# Editing a nanobody against an unannotated Lentimonas protein

Target, an unannotated protein (possibly one domain of it) from unclassified Lentimonas: MSSASTYKTTTAPHRRSTPKPKEFTPTAANIQALREALSLSKAAFAREVGVSPASINNWEKKTGTLNIHPDSLKKLKRLYESKEQ

Starting nanobody, numbered sequentially along its chain: QVKLEESGGGSVQAGGSLRLSCAASGHIFSDGSMGWFRQVPGKEREGVARIHLSLGLTWYADSVRDRFTISQDNAKNTVYLQMNSLKLEDTAIYYCTLSSGGSSGTEDKVDVWGQGTQVTVSS

Folding the sequences together gives this model.
Amino acid sequence: MSSASTYKTTTAPHRRSTPKPKEFTPTAANIQALREALSLSKAAFAREVGVSPASINNWEKKTGTLNIHPDSLKKLKRLYESKEQ
Amino acid sequence: QVKLEESGGGSVQAGGSLRLSCAASGHIFSDGSMGWFRQVPGKEREGVARIHLSLGLTWYADSVRDRFTISQDNAKNTVYLQMNSLKLEDTAIYYCTLSSGGSSGTEDKVDVWGQGTQVTVSS
């Protein structure tokens, strides 16, 4: 049984002044795009996010915004921010 | 609905460069990706590069990494593929693609295909 979650973004350190930061929304497409941009296997990406590889596989098959534990979402957002440059 | 218009293909000597363009008209999804597949006649299409339109995240096939660069012009719904250090094996028909979600790395997940543009690399 999934429940709607209120996710709160941890405020990141000061970002570059030009474009406004894009918020990482946890959809299958966005998670796959992040993993591919990092050139990580599903197993390595799962380790970085703190979940099983099966979770990555399941997330990437779903539609809409995923109901992801706040700790995992925080790690996804940190990984995205590290790719910003 | 959404149409993709490619340009910039042609012939070039090995070691040379080309830039492909693909303009999308119509509605573009917030988690959508645009990119390129290529096909050598008689072979399956393979993914070349993709860019996530809202997040800016990119992906490249290993065979083109560090030689090709995908970029976007958000104001024009246009993506570009800068192809440097071209090799004979880069000769193919290049197709612009649009995907709205799911795995955009497989051709059965592509929502829209361009008509294709020929790239020919000669020695």

All structures and binding outcomes here are computed predictions, not measurements.

## L55F

The binder's Leu55, in CDR2, rests against the target's Phe24, Asn30 and Tyr80, with a backbone hydrogen bond to Tyr80. Is L55F harmful or helpful to the complex?

Very harmful, in the prediction. The variant has no reliable placement on the target, perhaps because a rigid ring cannot fit where leucine does. The starting sequence remains the working design.

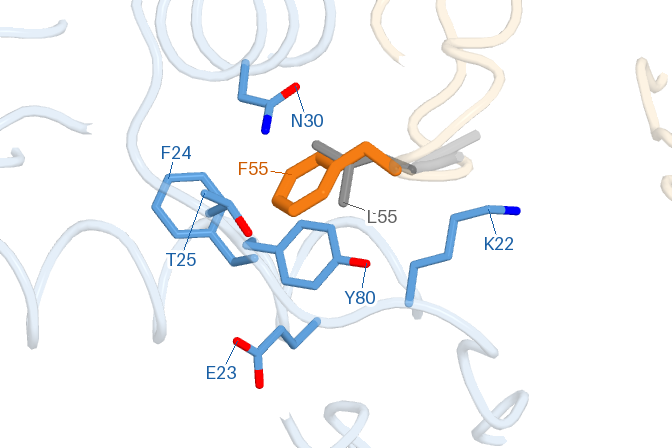
L55F near the target's Phe24, Asn30 and Tyr80, with the old side chain gray, the new one orange and target residues blue. The close-ups each come from a single predicted structure, whose polar contacts are dashed; the discussion ignores those that don't recur across predictions.

## S54P

Ser54 in the binder's CDR2 only grazes the target's Lys22. Does the S54P variant bind more tightly than the working design?

Yes, it is predicted to bind more tightly. Pro54 forms a backbone hydrogen bond to Lys22, and the binder's His52 now meets the target's Ala29, although Leu55 loses its bond to Tyr80. Proline restricts the backbone and may hold the loop in a useful shape. S54P is carried forward.

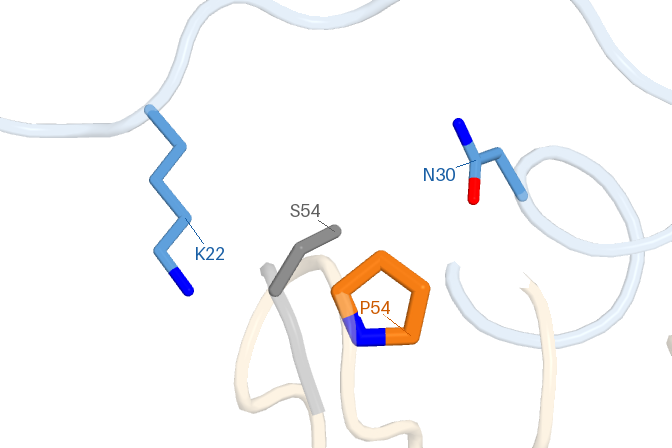
S54P beside the target's Lys22 and Asn30.

## G101T, S103D and S104G

In the binder's CDR3, Gly101 brushes the target's Ala29, Ser103 makes a backbone hydrogen bond to Gln32, and Ser104 lightly touches Gln32 and Glu36. What happens to binding with G101T, S103D and S104G?

Predicted binding gets weaker, so the edits are dropped. Thr101 adds little, Gly104 has no lasting contact, and Asp103 keeps the bond but brings a negative charge near Glu36. Repulsion is plausible, though no edit is tested alone.

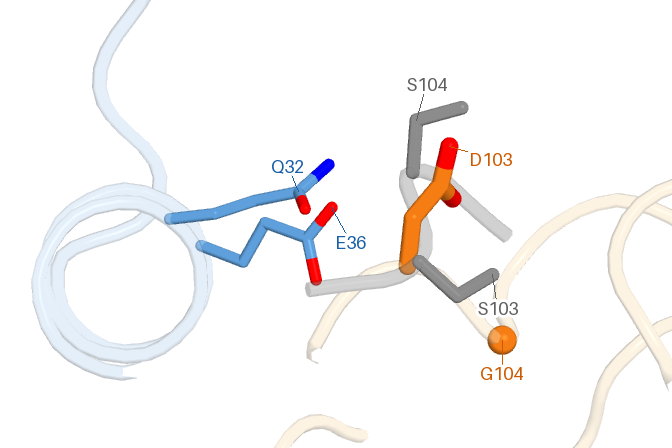
S103D and S104G near the target's Gln32 and Glu36.

## W59R

The binder's Trp59, in CDR2, lies against the target's Glu36. Does W59R show enhanced affinity over the working design?

No, predicted affinity is comparable, and Trp59 stays. Arg59 hydrogen-bonds to the backbone of Glu36 and the binder shifts. Leu55 regains its bond to the target's Tyr80 while Ser103 loses its bond to Gln32, so gains and losses may cancel.

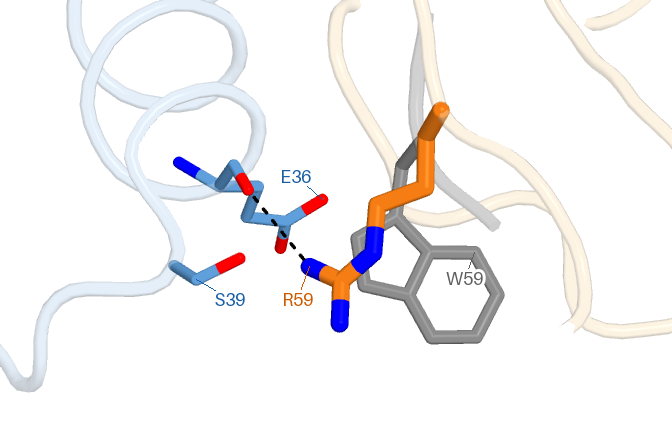
W59R with the target's Glu36 and Ser39.

## R50H, L55I and G102H

The binder's Arg50 forms a salt bridge with the target's Glu36, Leu55 sits against Phe24, Asn30 and Tyr80, and Gly102 has a backbone hydrogen bond to Gln32. Are R50H, L55I and G102H together harmful or helpful?

The modelled effect is very harmful, and none is kept. No dependable complex emerges. Removing the positive charge opposite Glu36 or enlarging the glycine could matter, but the effects cannot be separated.

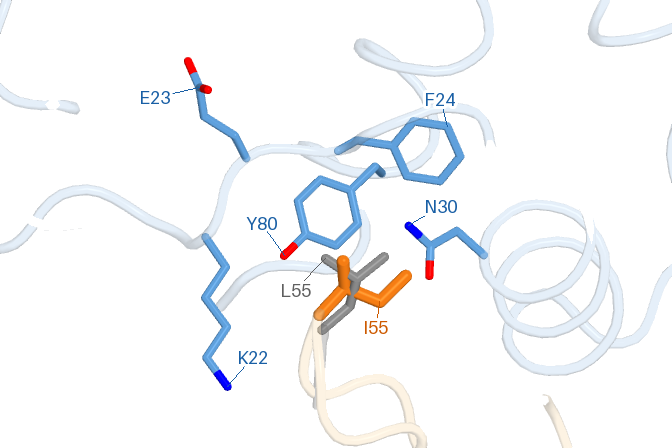
L55I near the target's Phe24, Asn30 and Tyr80.

## D31Y, L53N and P54V

Asp31 in the binder's CDR1 hydrogen-bonds to the target's Thr27. Leu53 grazes the target's Lys22, to which Pro54 makes a backbone hydrogen bond. Does the variant with D31Y, L53N and P54V bind more tightly?

No, binding is expected to be far weaker, and the variant is discarded. Its position on the target is uncertain. Losing both the Thr27 bond and proline's stiffness may contribute.

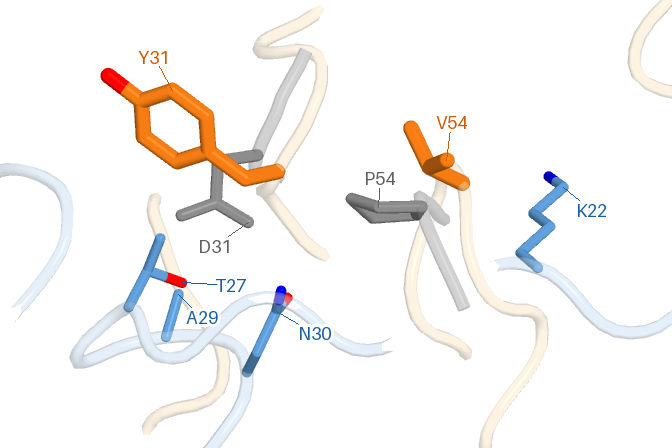
D31Y and P54V, overlaid on the earlier pose, near the target's Lys22, Thr27, Ala29 and Asn30.

## L53A, L57K and G101R

The binder's Leu57, in CDR2, nestles among the target's Ala33, Leu34, Ala37, Tyr80 and Lys83. Leu53 skims Lys22, and Gly101 skims Ala29. What do L53A, L57K and G101R do to binding?

Computed binding gets much weaker, so all are dropped. The variant finds no convincing fit. Lysine would put a charge on a largely nonpolar patch near Lys83, a likely liability, though the other edits may share the blame.

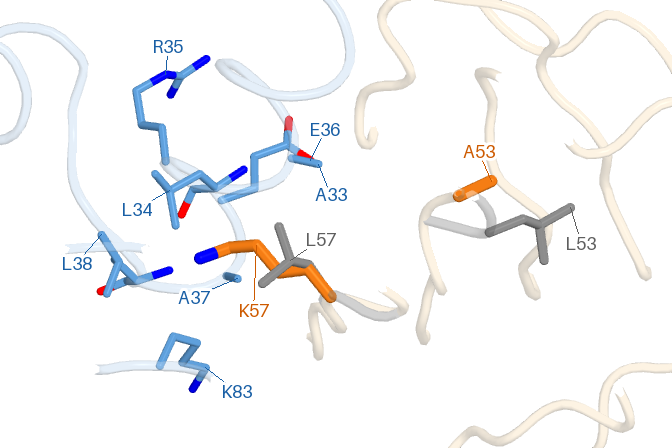
L57K and L53A, overlaid on the earlier pose, with the target's Ala33, Leu34, Ala37 and Lys83.

## L55R

The binder's Leu55 fills the space by the target's Phe24, Asn30 and Tyr80. Does L55R enhance affinity?

No, predicted affinity is greatly diminished, and leucine stays. No trustworthy arrangement is found. A long, charged side chain probably suits this aromatic site poorly.

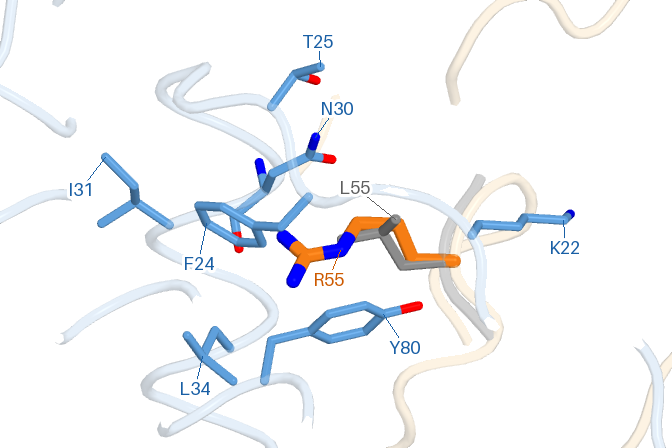
L55R, overlaid on the earlier pose, near the target's Phe24, Asn30 and Tyr80.

## L57S

The binder's Leu57 covers the target's Ala33, Leu34 and Ala37 and reaches Tyr80 and Lys83. Is L57S harmful or helpful?

Very harmful, as modelled, and it is not kept. The binder cannot be placed with confidence. Small, polar serine would leave the patch uncovered. Together with the lysine variant, this suggests a need for nonpolar bulk.

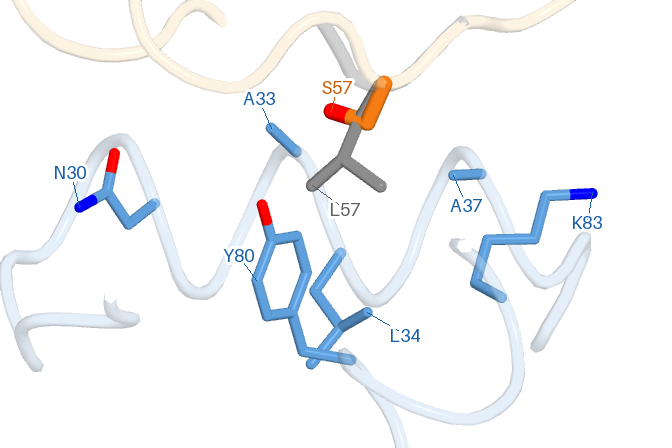
L57S, overlaid on the earlier pose, among the target's Ala33, Leu34, Ala37, Tyr80 and Lys83.

## D31G

The binder's Asp31 hydrogen-bonds to the target's Thr27. Does D31G bind more tightly than the working design?

No, predicted binding is weaker, so Asp31 remains. Gly31 makes no steady contact. The binder's His52 leaves the target's Ala29 and Asn30 for Glu36, and its Arg65 bonds to the target's Ser39. Aspartate may therefore help position the neighbouring loop.

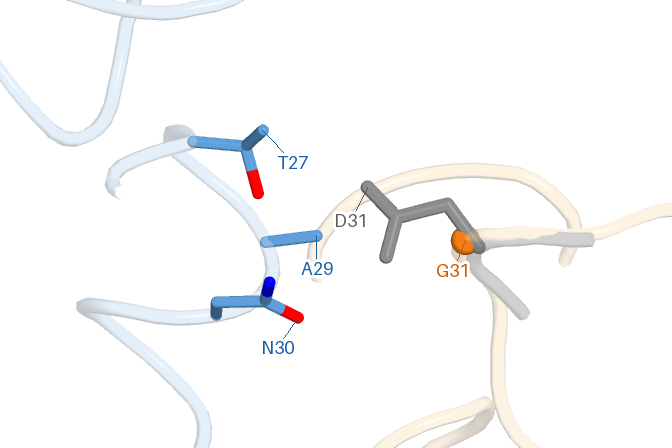
D31G beside the target's Thr27, Ala29 and Asn30.

## G102W

The binder's Gly102 makes a backbone hydrogen bond to the target's Gln32. What happens to binding with G102W?

It gets weaker in the prediction, and glycine stays. The variant's placement is unreliable. A backbone this close to the target's helix may leave little room for a ring, whether tryptophan or the earlier histidine.

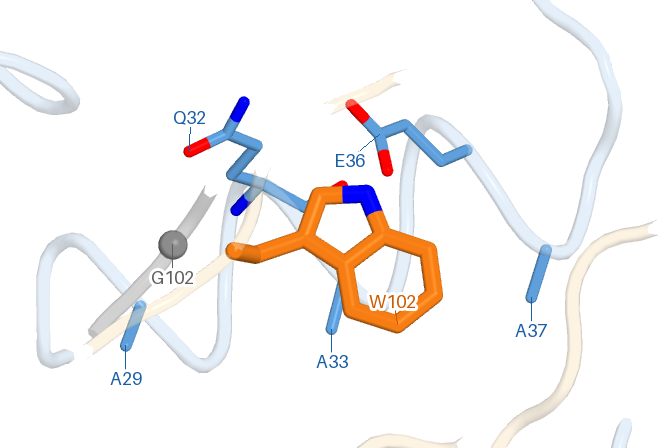
G102W, overlaid on the earlier pose, near the target's Gln32, Ala33 and Glu36.

## D31N, L55I and S103T

The binder's Asp31 bonds to the target's Thr27, Leu55 contacts Phe24, Asn30 and Tyr80, and the Ser103 backbone bonds to Gln32. Do D31N, L55I and S103T enhance affinity?

No, computed affinity is diminished, and the set is dropped. Ile55 keeps leucine's partners, and Thr103 hydrogen-bonds to Gln32 and Glu36, but Asn31 merely brushes Ala29 and Asn30. The missing Thr27 bond echoes D31G, although the contacts do not settle the cause.

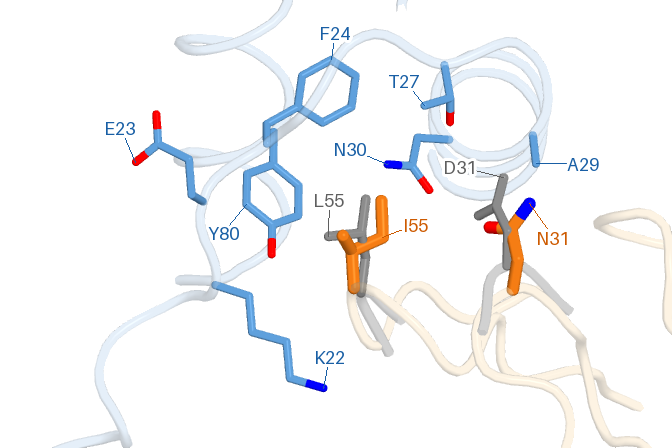
L55I and D31N with the target's Phe24, Thr27, Asn30 and Tyr80.

## L55V

The binder's Leu55 leans on the target's Phe24, Asn30 and Tyr80. Is L55V harmful or helpful?

It is predicted to be very harmful and is discarded. No well-defined complex results. Valine is nonpolar but shorter, and phenylalanine also fared badly, so this site seems to select for shape as well as hydrophobicity.

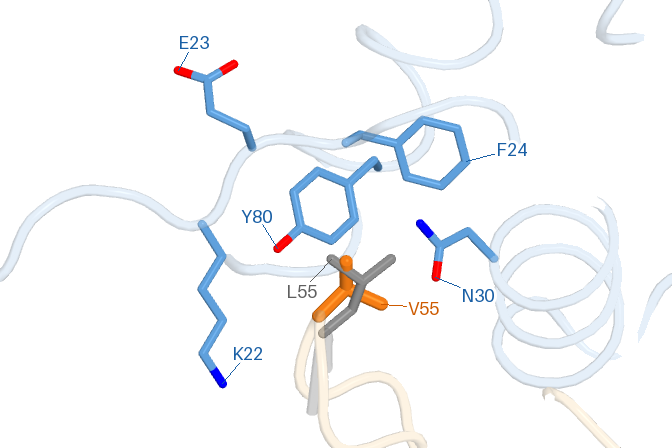
L55V near the target's Phe24, Asn30 and Tyr80.

## S104L

The binder's Ser104 makes only glancing contact with the target's Gln32 and Glu36. Does S104L bind more tightly?

Yes, modelled binding is tighter, and S104L joins the working design. Leu104 lies across the target's Ala33, Glu36 and Ala37, and both it and Gly105 form backbone hydrogen bonds to Glu36. The binder's Arg50 and Trp59 lose their hold on Glu36, and Ser103 its bond to Gln32. Covering the alanines probably helps outweigh those losses.

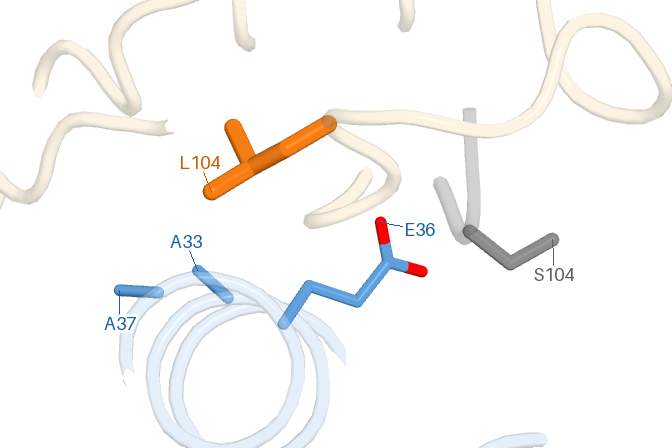
S104L by the target's Ala33, Glu36 and Ala37, with the old binder overlaid on the new pose.

## L104H

The binder's Leu104 now covers the target's Ala33, Glu36 and Ala37, with a backbone bond to Glu36. What happens to binding with L104H?

Predicted binding gets weaker, so leucine stays. His104 only skims Glu36, and Gly105 loses its bond there, although the Arg50 salt bridge returns. The more polar ring is apparently a poorer cover for the alanines.

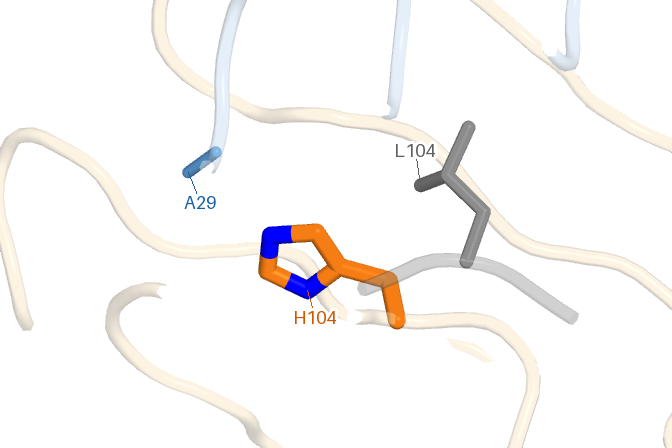
L104H with the target's Ala29, the old binder overlaid on the new pose.

## H52Y, G105L and D108E

The binder's His52 touches the target's Ala29 and Ala33 and hydrogen-bonds to Asn30. Gly105 has a backbone bond to Glu36, while Asp108 has no steady target contact. Do H52Y, G105L and D108E enhance affinity?

Yes, predicted affinity is greatly enhanced, and all three are carried forward. Tyr52 lies over Ala29, Asn30 and Ala33, bonding to both the side chain and backbone of Asn30. Leu105 keeps the bond to Glu36 and also presses against it, while Glu108 stays clear of the target. The binder's Thr58 gains a backbone bond to the target's Lys83, and Leu104 leaves Ala33. Fuller coverage of the helix is a likely reason, but no single edit can be credited.

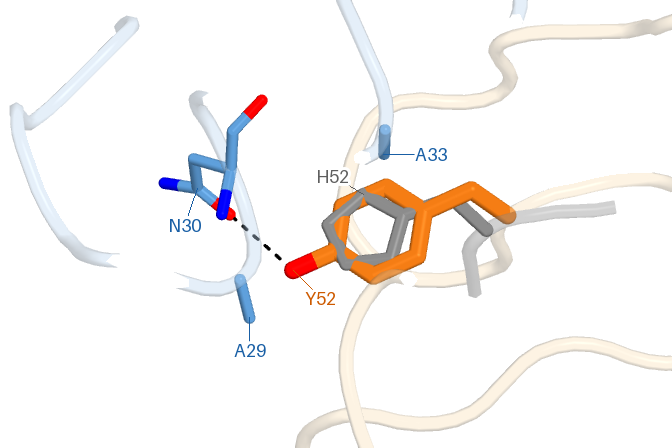
H52Y beside the target's Ala29, Asn30 and Ala33.

## S103N, L104F and L105W

The binder's Ser103 grazes the target's Gln32 and Glu36. Leu104 and Leu105 both rest on Glu36 and make backbone bonds to it, and Leu104 also reaches Ala37. Are S103N, L104F and L105W harmful or helpful?

Very harmful, by prediction, and none is kept. Asn103 contacts Glu36, and Phe104 keeps its bond while covering Ala33 and Ala37, but Trp105 hardly meets Glu36. The binder's Gly102 also loses a backbone-to-backbone bond with Ala33. Together, the larger side chains may unseat the loop.

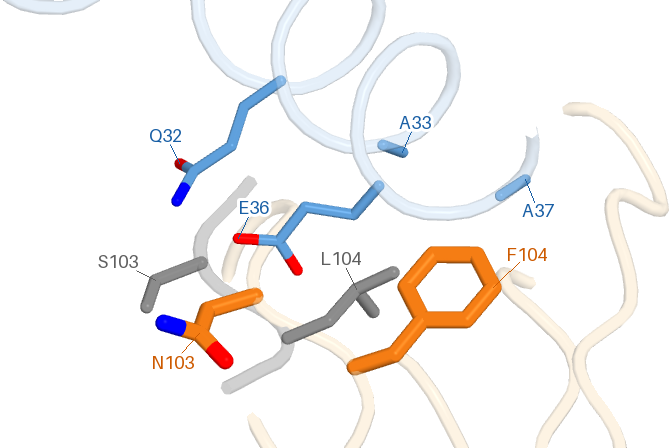
L104F and S103N near the target's Gln32, Ala33, Glu36 and Ala37.

## L104H alongside Tyr52, Leu105 and Glu108

In this working design, Leu104 touches the target's Glu36 and Ala37, with a backbone bond to Glu36. Does L104H bind more tightly in this setting?

No, computed binding is much weaker, and the edit is dropped. His104 holds on to Glu36 but not Ala37, while Gly102 and Leu105 lose their backbone bonds to Ala33 and Glu36, respectively. Leucine seems to help seat the surrounding loop.

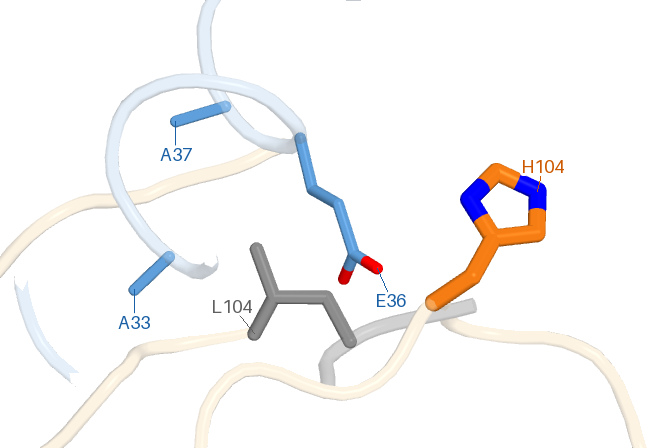
L104H with the target's Ala33, Glu36 and Ala37.

## What the target wants from a binder

The best design carries H52Y, S54P, S104L, G105L and D108E. It has a confidently modelled interface and is predicted to bind far better than the start.

Its sequence: QVKLEESGGGSVQAGGSLRLSCAASGHIFSDGSMGWFRQVPGKEREGVARIYLPLGLTWYADSVRDRFTISQDNAKNTVYLQMNSLKLEDTAIYYCTLSSGGSLLTEEKVDVWGQGTQVTVSS

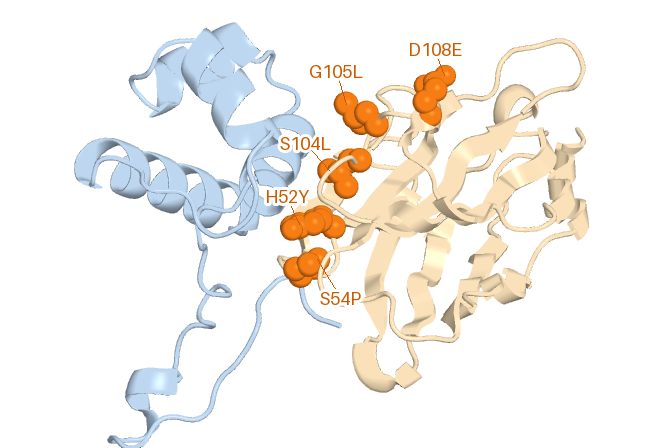
The final complex, with the target pale blue, the binder pale orange and side chains that differ from the start shown as orange spheres.

In CDR2, the predictions favor leucine at 55, against the target's Phe24, Asn30 and Tyr80, and at 57, on the patch around Ala33, Leu34 and Ala37. They also favor proline at 54. Tyr52 offers a ring and hydrogen bonds at the target's Asn30, and the Thr58 backbone engages Lys83.

In CDR3, they favor glycine at 102, close to the target's Ala33, and leucine at 104, over Glu36 and Ala37. Leu105 adds contact with Glu36, though it and Tyr52 are supported only as part of a group. Backbone bonds hold Glu36, and the Arg50 salt bridge appears dispensable once Leu104 is present. In CDR1, aspartate at 31 fares better than the replacements tried.

The predictions argue against resizing Leu55, putting charged or small polar side chains on the sites under 55 and 57, and placing rings at 102 or 104. More tentatively, they disfavor a negative charge beside the target's Glu36.